Designing a minibinder against ribonuclease VapC

The target is the bacterial ribonuclease VapC. Its binding site is an exposed stretch of beta strands, bordered by helices and loops, where hydrophobic side chains lie beside backbone groups available for hydrogen bonding.

Target sequence: MICYLDTSALVKLYVREPGSEMVRKLVDEASVVATSKVAYPEARAALARGFRDGLLEEKDYRQVVVALQNDWPRYLVLEVSDSLAWLAGELAEKHRLRGFDAIHLAAALTLKTQVKGRVVAACFDDRLWEALCAVDLEVVPEVKPSLLLSG

The starting design is a 91-residue minibinder: MRPARRIRNPRLKEALKRELAELQAALAELRARGPDDEDGSFLRISPAIIDNDNFDVDDFLAVAEVYFKSSPELYDRLRAAAERLAAEELR

Backbone model:
Amino acid sequence: MICYLDTSALVKLYVREPGSEMVRKLVDEASVVATSKVAYPEARAALARGFRDGLLEEKDYRQVVVALQNDWPRYLVLEVSDSLAWLAGELAEKHRLRGFDAIHLAAALTLKTQVKGRVVAACFDDRLWEALCAVDLEVVPEVKPSLLLSG
Amino acid sequence: MRPARRIRNPRLKEALKRELAELQAALAELRARGPDDEDGSFLRISPAIIDNDNFDVDDFLAVAEVYFKSSPELYDRLRAAAERLAAEELR
Repeated sequence: MICYLDTSALVKLYVREPGSEMVRKLVDEASVVATSKVAYPEARAALARGFRDGLLEEKDYRQVVVALQNDWPRYLVLEVSDSLAWLAGELAEKHRLRGFDAIHLAAALTLKTQVKGRVVAACFDDRLWEALCAVDLEVVPEVKPSLLLSG
Repeated sequence: MRPARRIRNPRLKEALKRELAELQAALAELRARGPDDEDGSFLRISPAIIDNDNFDVDDFLAVAEVYFKSSPELYDRLRAAAERLAAEELR
């Protein structure tokens, strides 16, 4: 199975937080782990914010950044081509998404439509999660993320 | 569901990584001569993807078929190499 991780799911591989075990299980089952090129700067920004806010000690922060950088070559990375950017623009309007969320939706949808085989998307942002479901992707978690993490 | 086809032998993994890298270089030469062929170029595939613990030849080839869709001959060469190495793994 091929899995696609948006940034909310990708970060859970590197910091221990609610949903991390679910993402680890998905990745352990996947033969190919895919994400968008924009996920790298998004993940780096999220890790830096966690460090600035005191949620990560400096040693742990630096180790996590190195781990992400070492893993990055092992991911199937979707580039933000002109065609993908145009699609993301249409999806942002249709699904009321921010630009980077629309890029993730376009990437996951493009992967699903072009690659033969099972594609599973993972996302923990409610709005992007709903959009992924609306385009008939198989999505993890199977319920709205805010409902899963509130209980 | 099809059974997973693995390549676990490090020597066979390295052979597949070399073949992928050579065919990617050949594709890059064709793209330089045909500037509008951007289909499949939206995927970045590193040979390091073959090192994944749960690597599956059929999922790999499904992704590679998209990556090489502008040059099906190069995909056919990659598929033939992968099929040959997967068969060798079973010996």

All structures here are computed rather than measured, as is every verdict on whether a replacement strengthens, weakens or maintains binding.

At the start, binder loop residues 42 to 45 run along target residues L76 to E79. The binder's second helix meets target P73, R74, V32 and L76, while its third spans the site from target M1 to K116. Each design is made from the best so far, called the baseline, and its replacements are carried forward only if it improves on that baseline.

The first design makes the replacement S46N at a loop serine that only grazes target P73. It is predicted to be tolerated. The asparagine rests against P73, while binder R44 loses its hydrogen bonds to the backbone of target W72 and Y75 and gains contact with target E79. The gains and losses may offset each other.

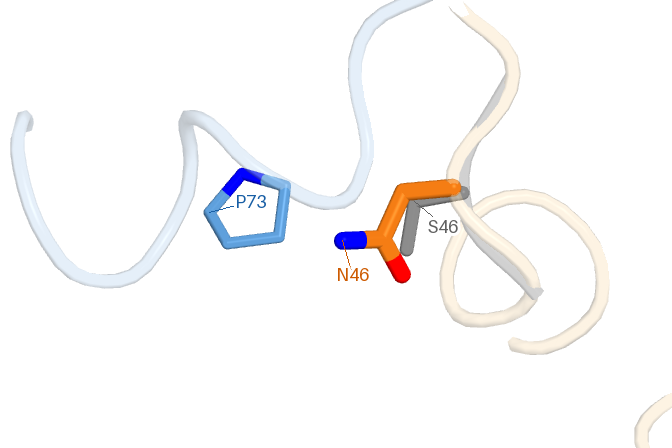
S46N beside target P73, with the old side chain in gray, the new one in orange and the target in blue. These views use one predicted model apiece and draw its polar contacts as dashes; a bond that most other predictions lack is treated as absent in the text.

Next, I49E and V63I alter the second and third helices. Both original residues touch target L76, and I49 also meets target V32. The design matches the baseline in silico. The glutamate lies along target R74, Y75 and L76, and I63 reaches target I2, V32, L76 and V115. Broader hydrophobic contact at 63 may compensate for a more polar residue at 49.

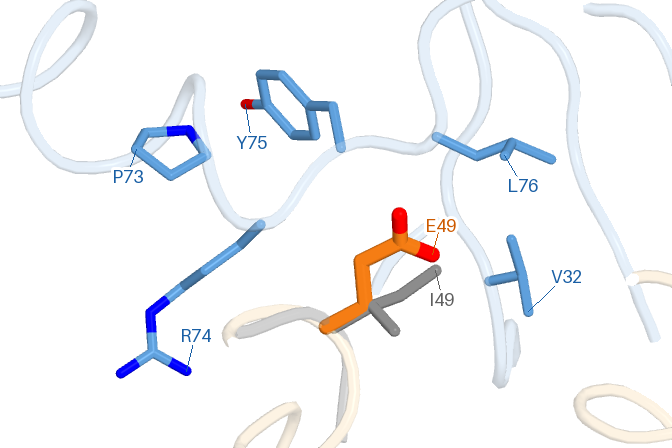
I49E with target V32 and P73 through L76.

I45K replaces a loop isoleucine that leans on target L76. The result is expected to be a weaker binder. No reliable bound arrangement emerges, so any explanation is tentative, but a charge may be poorly accommodated beside that leucine.

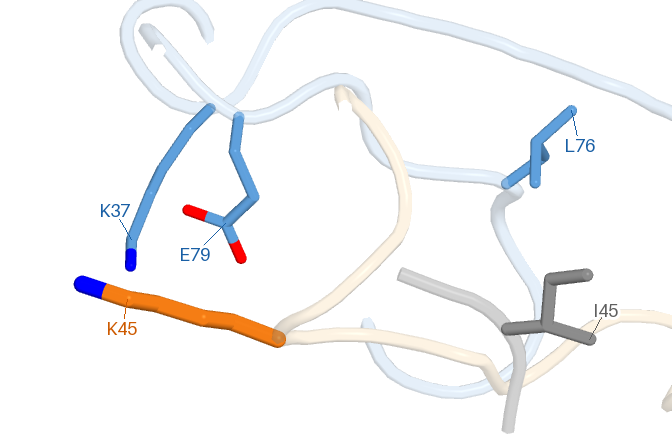
I45K laid onto the earlier design's pose, near target K37, L76 and E79.

Another design combines N52R and A87E. N52, in a loop, hydrogen bonds to the backbone of target S31, whereas A87, in the fourth helix, has no lasting target contact. The pair is predicted to be tolerated. The longer arginine bonds to the backbone of target V27 and A30, apparently an even exchange, and E87 stays out of the interface.

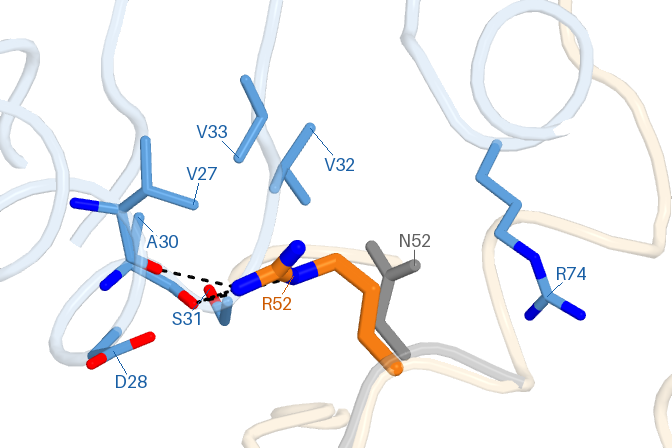
N52R with target residues including V27, A30 and S31.

A48Y enlarges a second-helix alanine that sits against target P73 and R74. Predicted binding is about the same. The tyrosine meets the same partners, suggesting that there is room for a ring but little to gain from one.

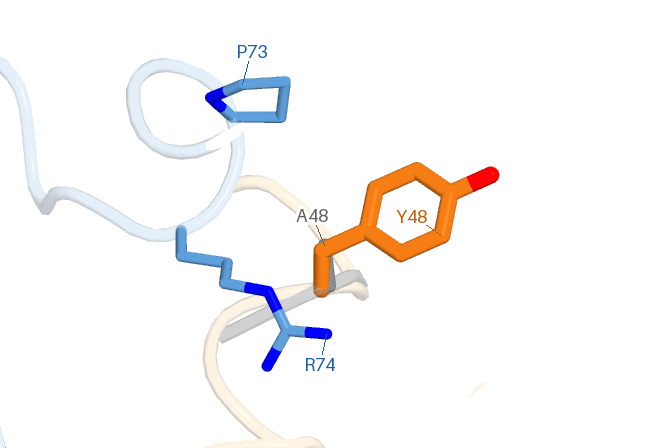
A48Y beside target P73 and R74.

L30A and I49M come together. L30, in the first helix, makes no steady contact with the target, and I49 touches target V32 and L76. This design outperforms the baseline in silico, and both replacements are carried forward. The methionine lies against target R74 and L76, and binder S46 gains a hydrogen bond to the backbone of target P73. The loop may sit more favorably, although that bond also appeared in designs that brought no gain. Neither replacement can be credited alone.

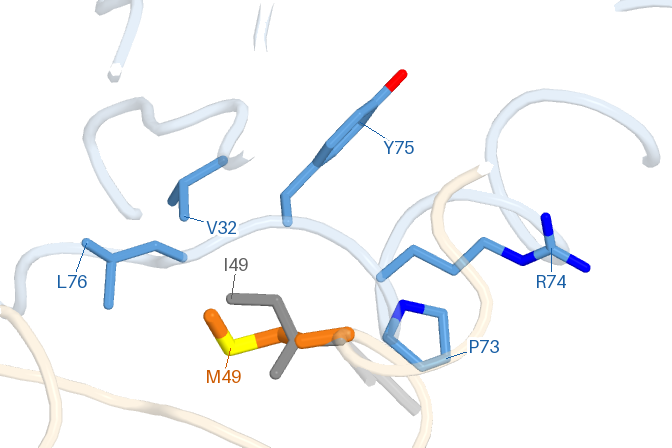
I49M with target V32 and P73 through L76.

R44K changes a loop arginine that hydrogen bonds to the backbone of target W72 and Y75, and that also touches target V77 and pairs with it backbone to backbone. The replacement is predicted to be damaging. Lysine preserves the V77 contacts but loses the bonds to W72 and Y75. Positive charge alone seems insufficient, perhaps because arginine's branched guanidinium group can bridge backbone carbonyls that a single amino group cannot.

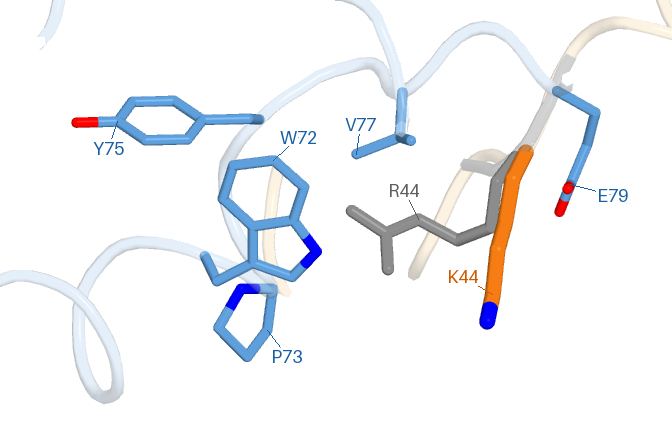
R44K with target W72, P73, Y75, V77 and E79.

M49I restores the original isoleucine where methionine touches target R74 and L76, leaving L30A in place. It is predicted to be tolerated, and the baseline keeps methionine. The isoleucine contacts L76, and the bond from binder S46 to target P73 disappears while binder F42 and I45 regain contacts with target L78 and L76. Methionine therefore seems not to explain the earlier gain by itself, and direct contacts reveal no role for L30A.

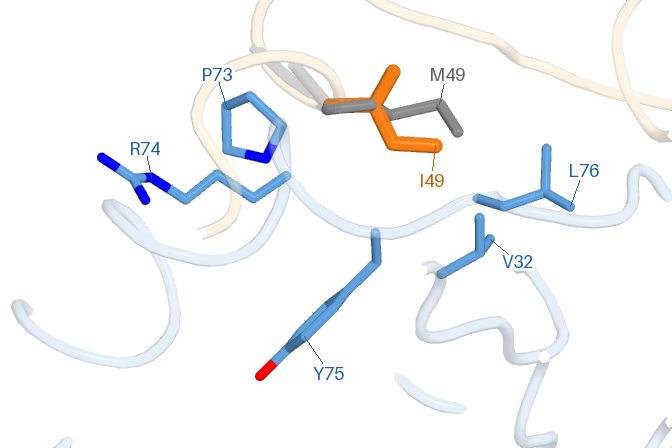
M49I with target V32 and P73 through L76.

The next design joins R44F, at the arginine bonded to target W72 and Y75, with A48E, at the alanine against target P73 and R74. It underperforms in silico. The phenylalanine retains the contacts with target V77, but its ring cannot make arginine's hydrogen bonds. E48 keeps the alanine's partners. The lysine result points to position 44 as a likely cause, though the glutamate may contribute.

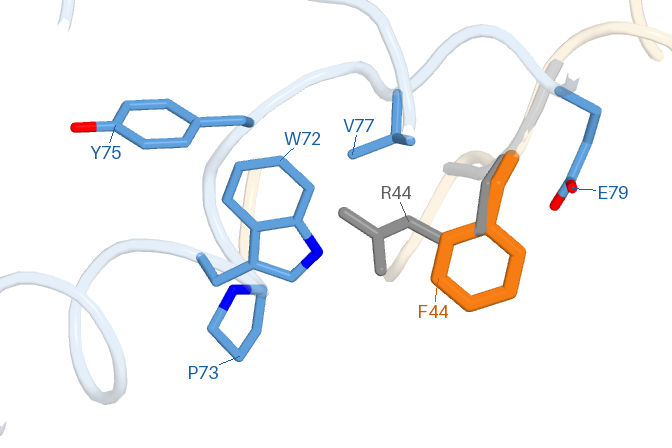
R44F with target W72, P73, Y75, V77 and E79.

S46M replaces the serine that now hydrogen bonds to the backbone of target P73. This design is expected to be a much weaker binder. It cannot be placed on the target with confidence, so its contacts are unknown. Methionine lacks the hydroxyl and may be too long for the space.

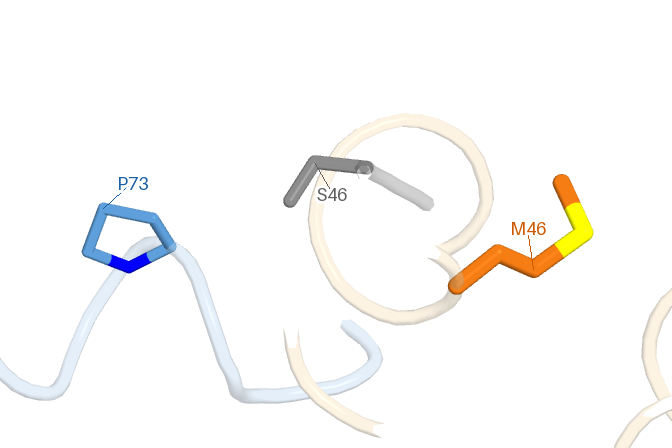
S46M laid onto the earlier design's pose, beside target P73.

S46N is then combined with K69R. In this baseline S46 bonds to target P73, and the loop residue K69 only brushes target Q114. The combination is predicted to be damaging. R69 forms a hydrogen bond to Q114, but N46 touches P73 without bonding to it, and binder R44, A48 and M49 lose contacts with target Y75, R74 and L76, respectively. Asparagine may cost more now that there is a serine bond to lose, although an effect of K69R cannot be excluded.

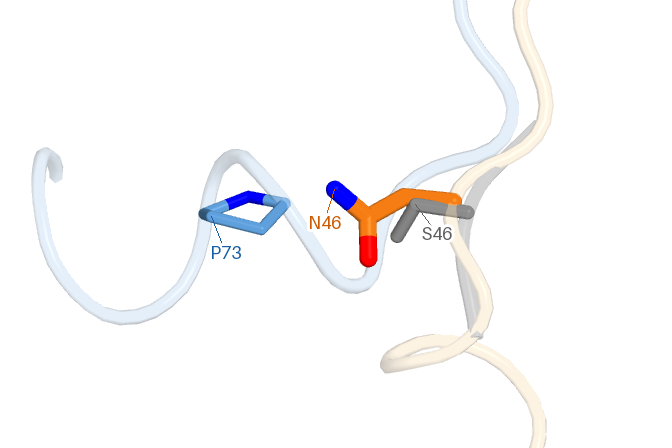
S46N beside target P73.

V66L lengthens a third-helix valine nestled against target Q114 and V115. The design underperforms in silico. Leucine touches the same residues, so the contacts do not explain the loss. Its shape may simply fit less well.

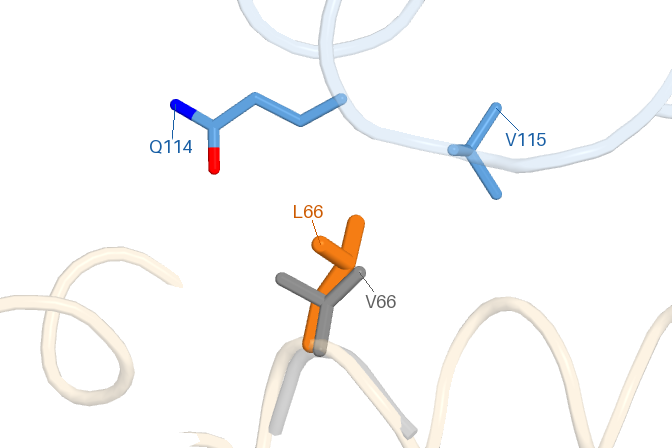
V66L with target Q114 and V115.

S46W puts tryptophan in place of the serine bonded to target P73. The result is expected to be a weaker binder. The ring rests on P73 without that hydrogen bond, and binder R44 gives up target W72 and Y75 for a salt bridge with target E79. Bulk here plausibly disrupts the bonding of both binder residues to the target backbone.

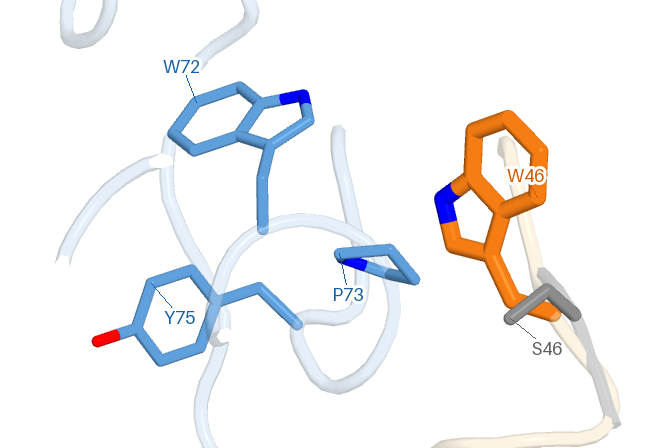
S46W with target W72, P73 and Y75.

S46T changes the same serine, alongside F55V at a loop residue in marginal contact with target S31. The pair is predicted to be damaging. Threonine keeps the bond to target P73, and the valine remains marginal, but binder N54 shifts its hydrogen bond from the backbone of target E29 to D28 and leaves target A30. Either that shift or threonine's extra methyl group could be responsible.

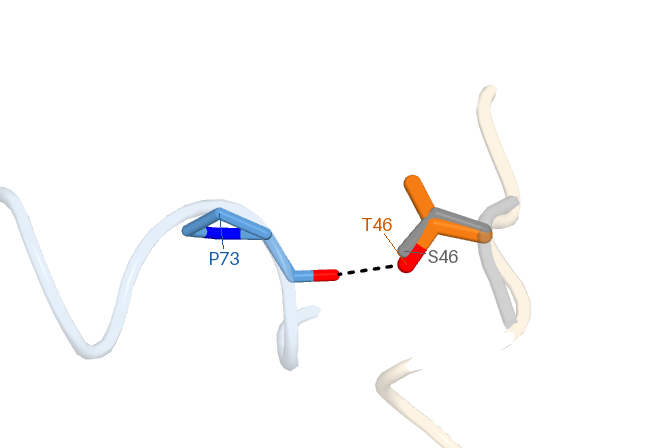
S46T beside target P73.

N52Q adds a methylene group to the asparagine bonded to the backbone of target S31. It is predicted to be advantageous and joins the baseline. The glutamine lies against S31 instead of bonding to it, while binder M49 loses contact with target R74 and L76. The longer amide may fit this loop better, but the contacts offer no clear explanation.

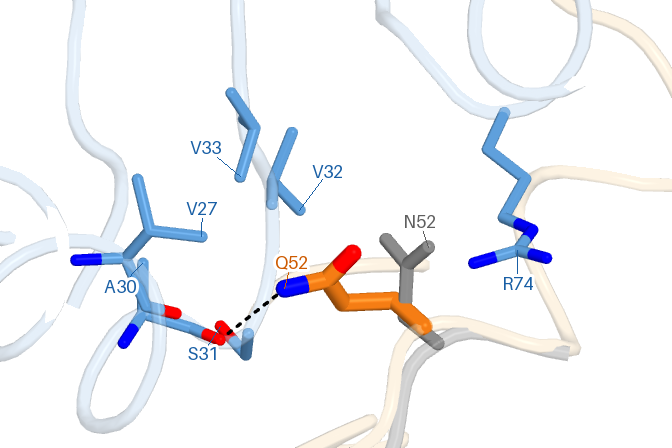
N52Q with target V27, A30 through V33, and R74.

V63I and E65S both alter the third helix, where V63 touches target L76 and E65 forms a salt bridge with target K116. The design is level with the baseline in silico. The isoleucine adds contacts with target I2 and V32, while the serine loses hold of the target. Better hydrophobic packing may balance the missing salt bridge, or both effects may be small.

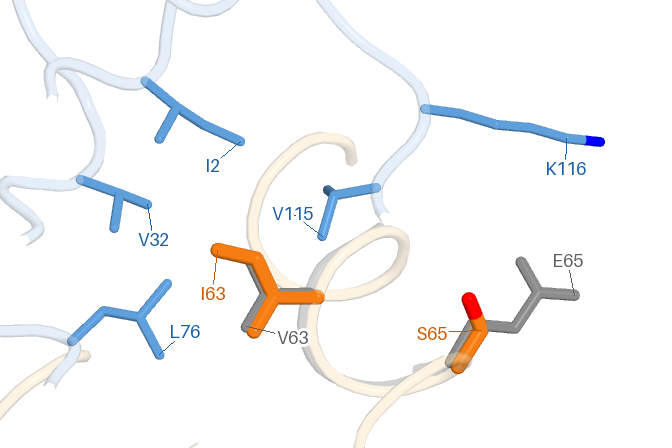
V63I and E65S with target I2, V32, L76, V115 and K116.

F42D replaces a loop phenylalanine that lies against target T110 and Q114 and pairs with target E79 through the backbone. This design is expected to be a stronger binder and becomes the baseline. Aspartate keeps only the backbone pairing, and binder K69 loses a hydrogen bond to Q114. These changes do not account for the gain, though a small polar residue might suit the loop's conformation or its exposure to water.

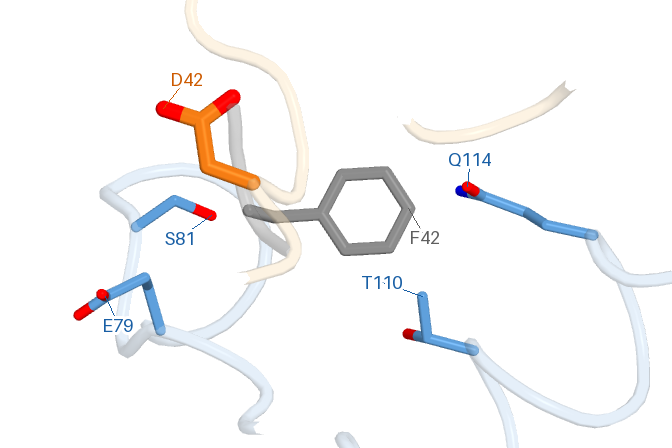
F42D with target E79, S81, T110 and Q114.

The best design overall carries L30A, F42D, I49M and N52Q. It far outperforms the starting design in silico, and its interface is predicted with confidence.

Final sequence: MRPARRIRNPRLKEALKRELAELQAALAEARARGPDDEDGSDLRISPAMIDQDNFDVDDFLAVAEVYFKSSPELYDRLRAAAERLAAEELR

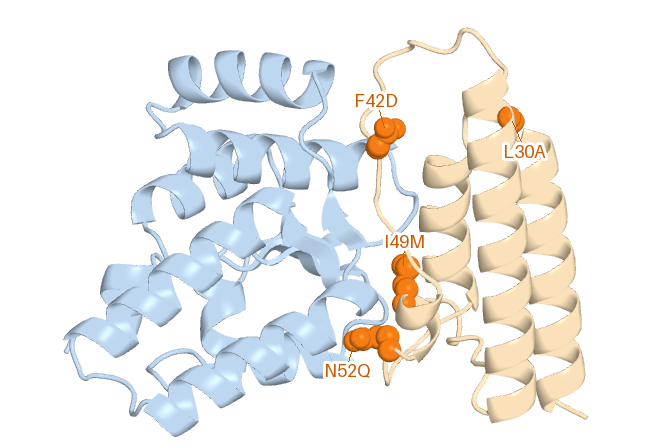
The final complex, with the target in pale blue, the binder in pale orange and the side chains that differ from the start as orange spheres.

Against this target, the predictions favor a binder that hydrogen bonds to exposed backbone. Binder positions 42 and 44 pair through their own backbones with target E79 and V77, and aspartate is preferred to phenylalanine at 42. Arginine at 44 reaches target W72 and Y75, and serine at 46 reaches target P73. In the final model, binder Q52 bonds to target A30, N54 to target E29, and D59 to target M1 and S31.

The predictions also favor hydrophobic cover for the strands, supplied by binder L43, M49 and V63 over target V32, L76 and L78. Binder V66 fits against target Q114 and V115, beside a salt bridge from binder E65 to target K116. Binder positions 48, 49 and 63 accept some variety. The changes to avoid are replacing the arginine at 44, enlarging the serine at 46, and placing lysine at 45 or leucine at 66.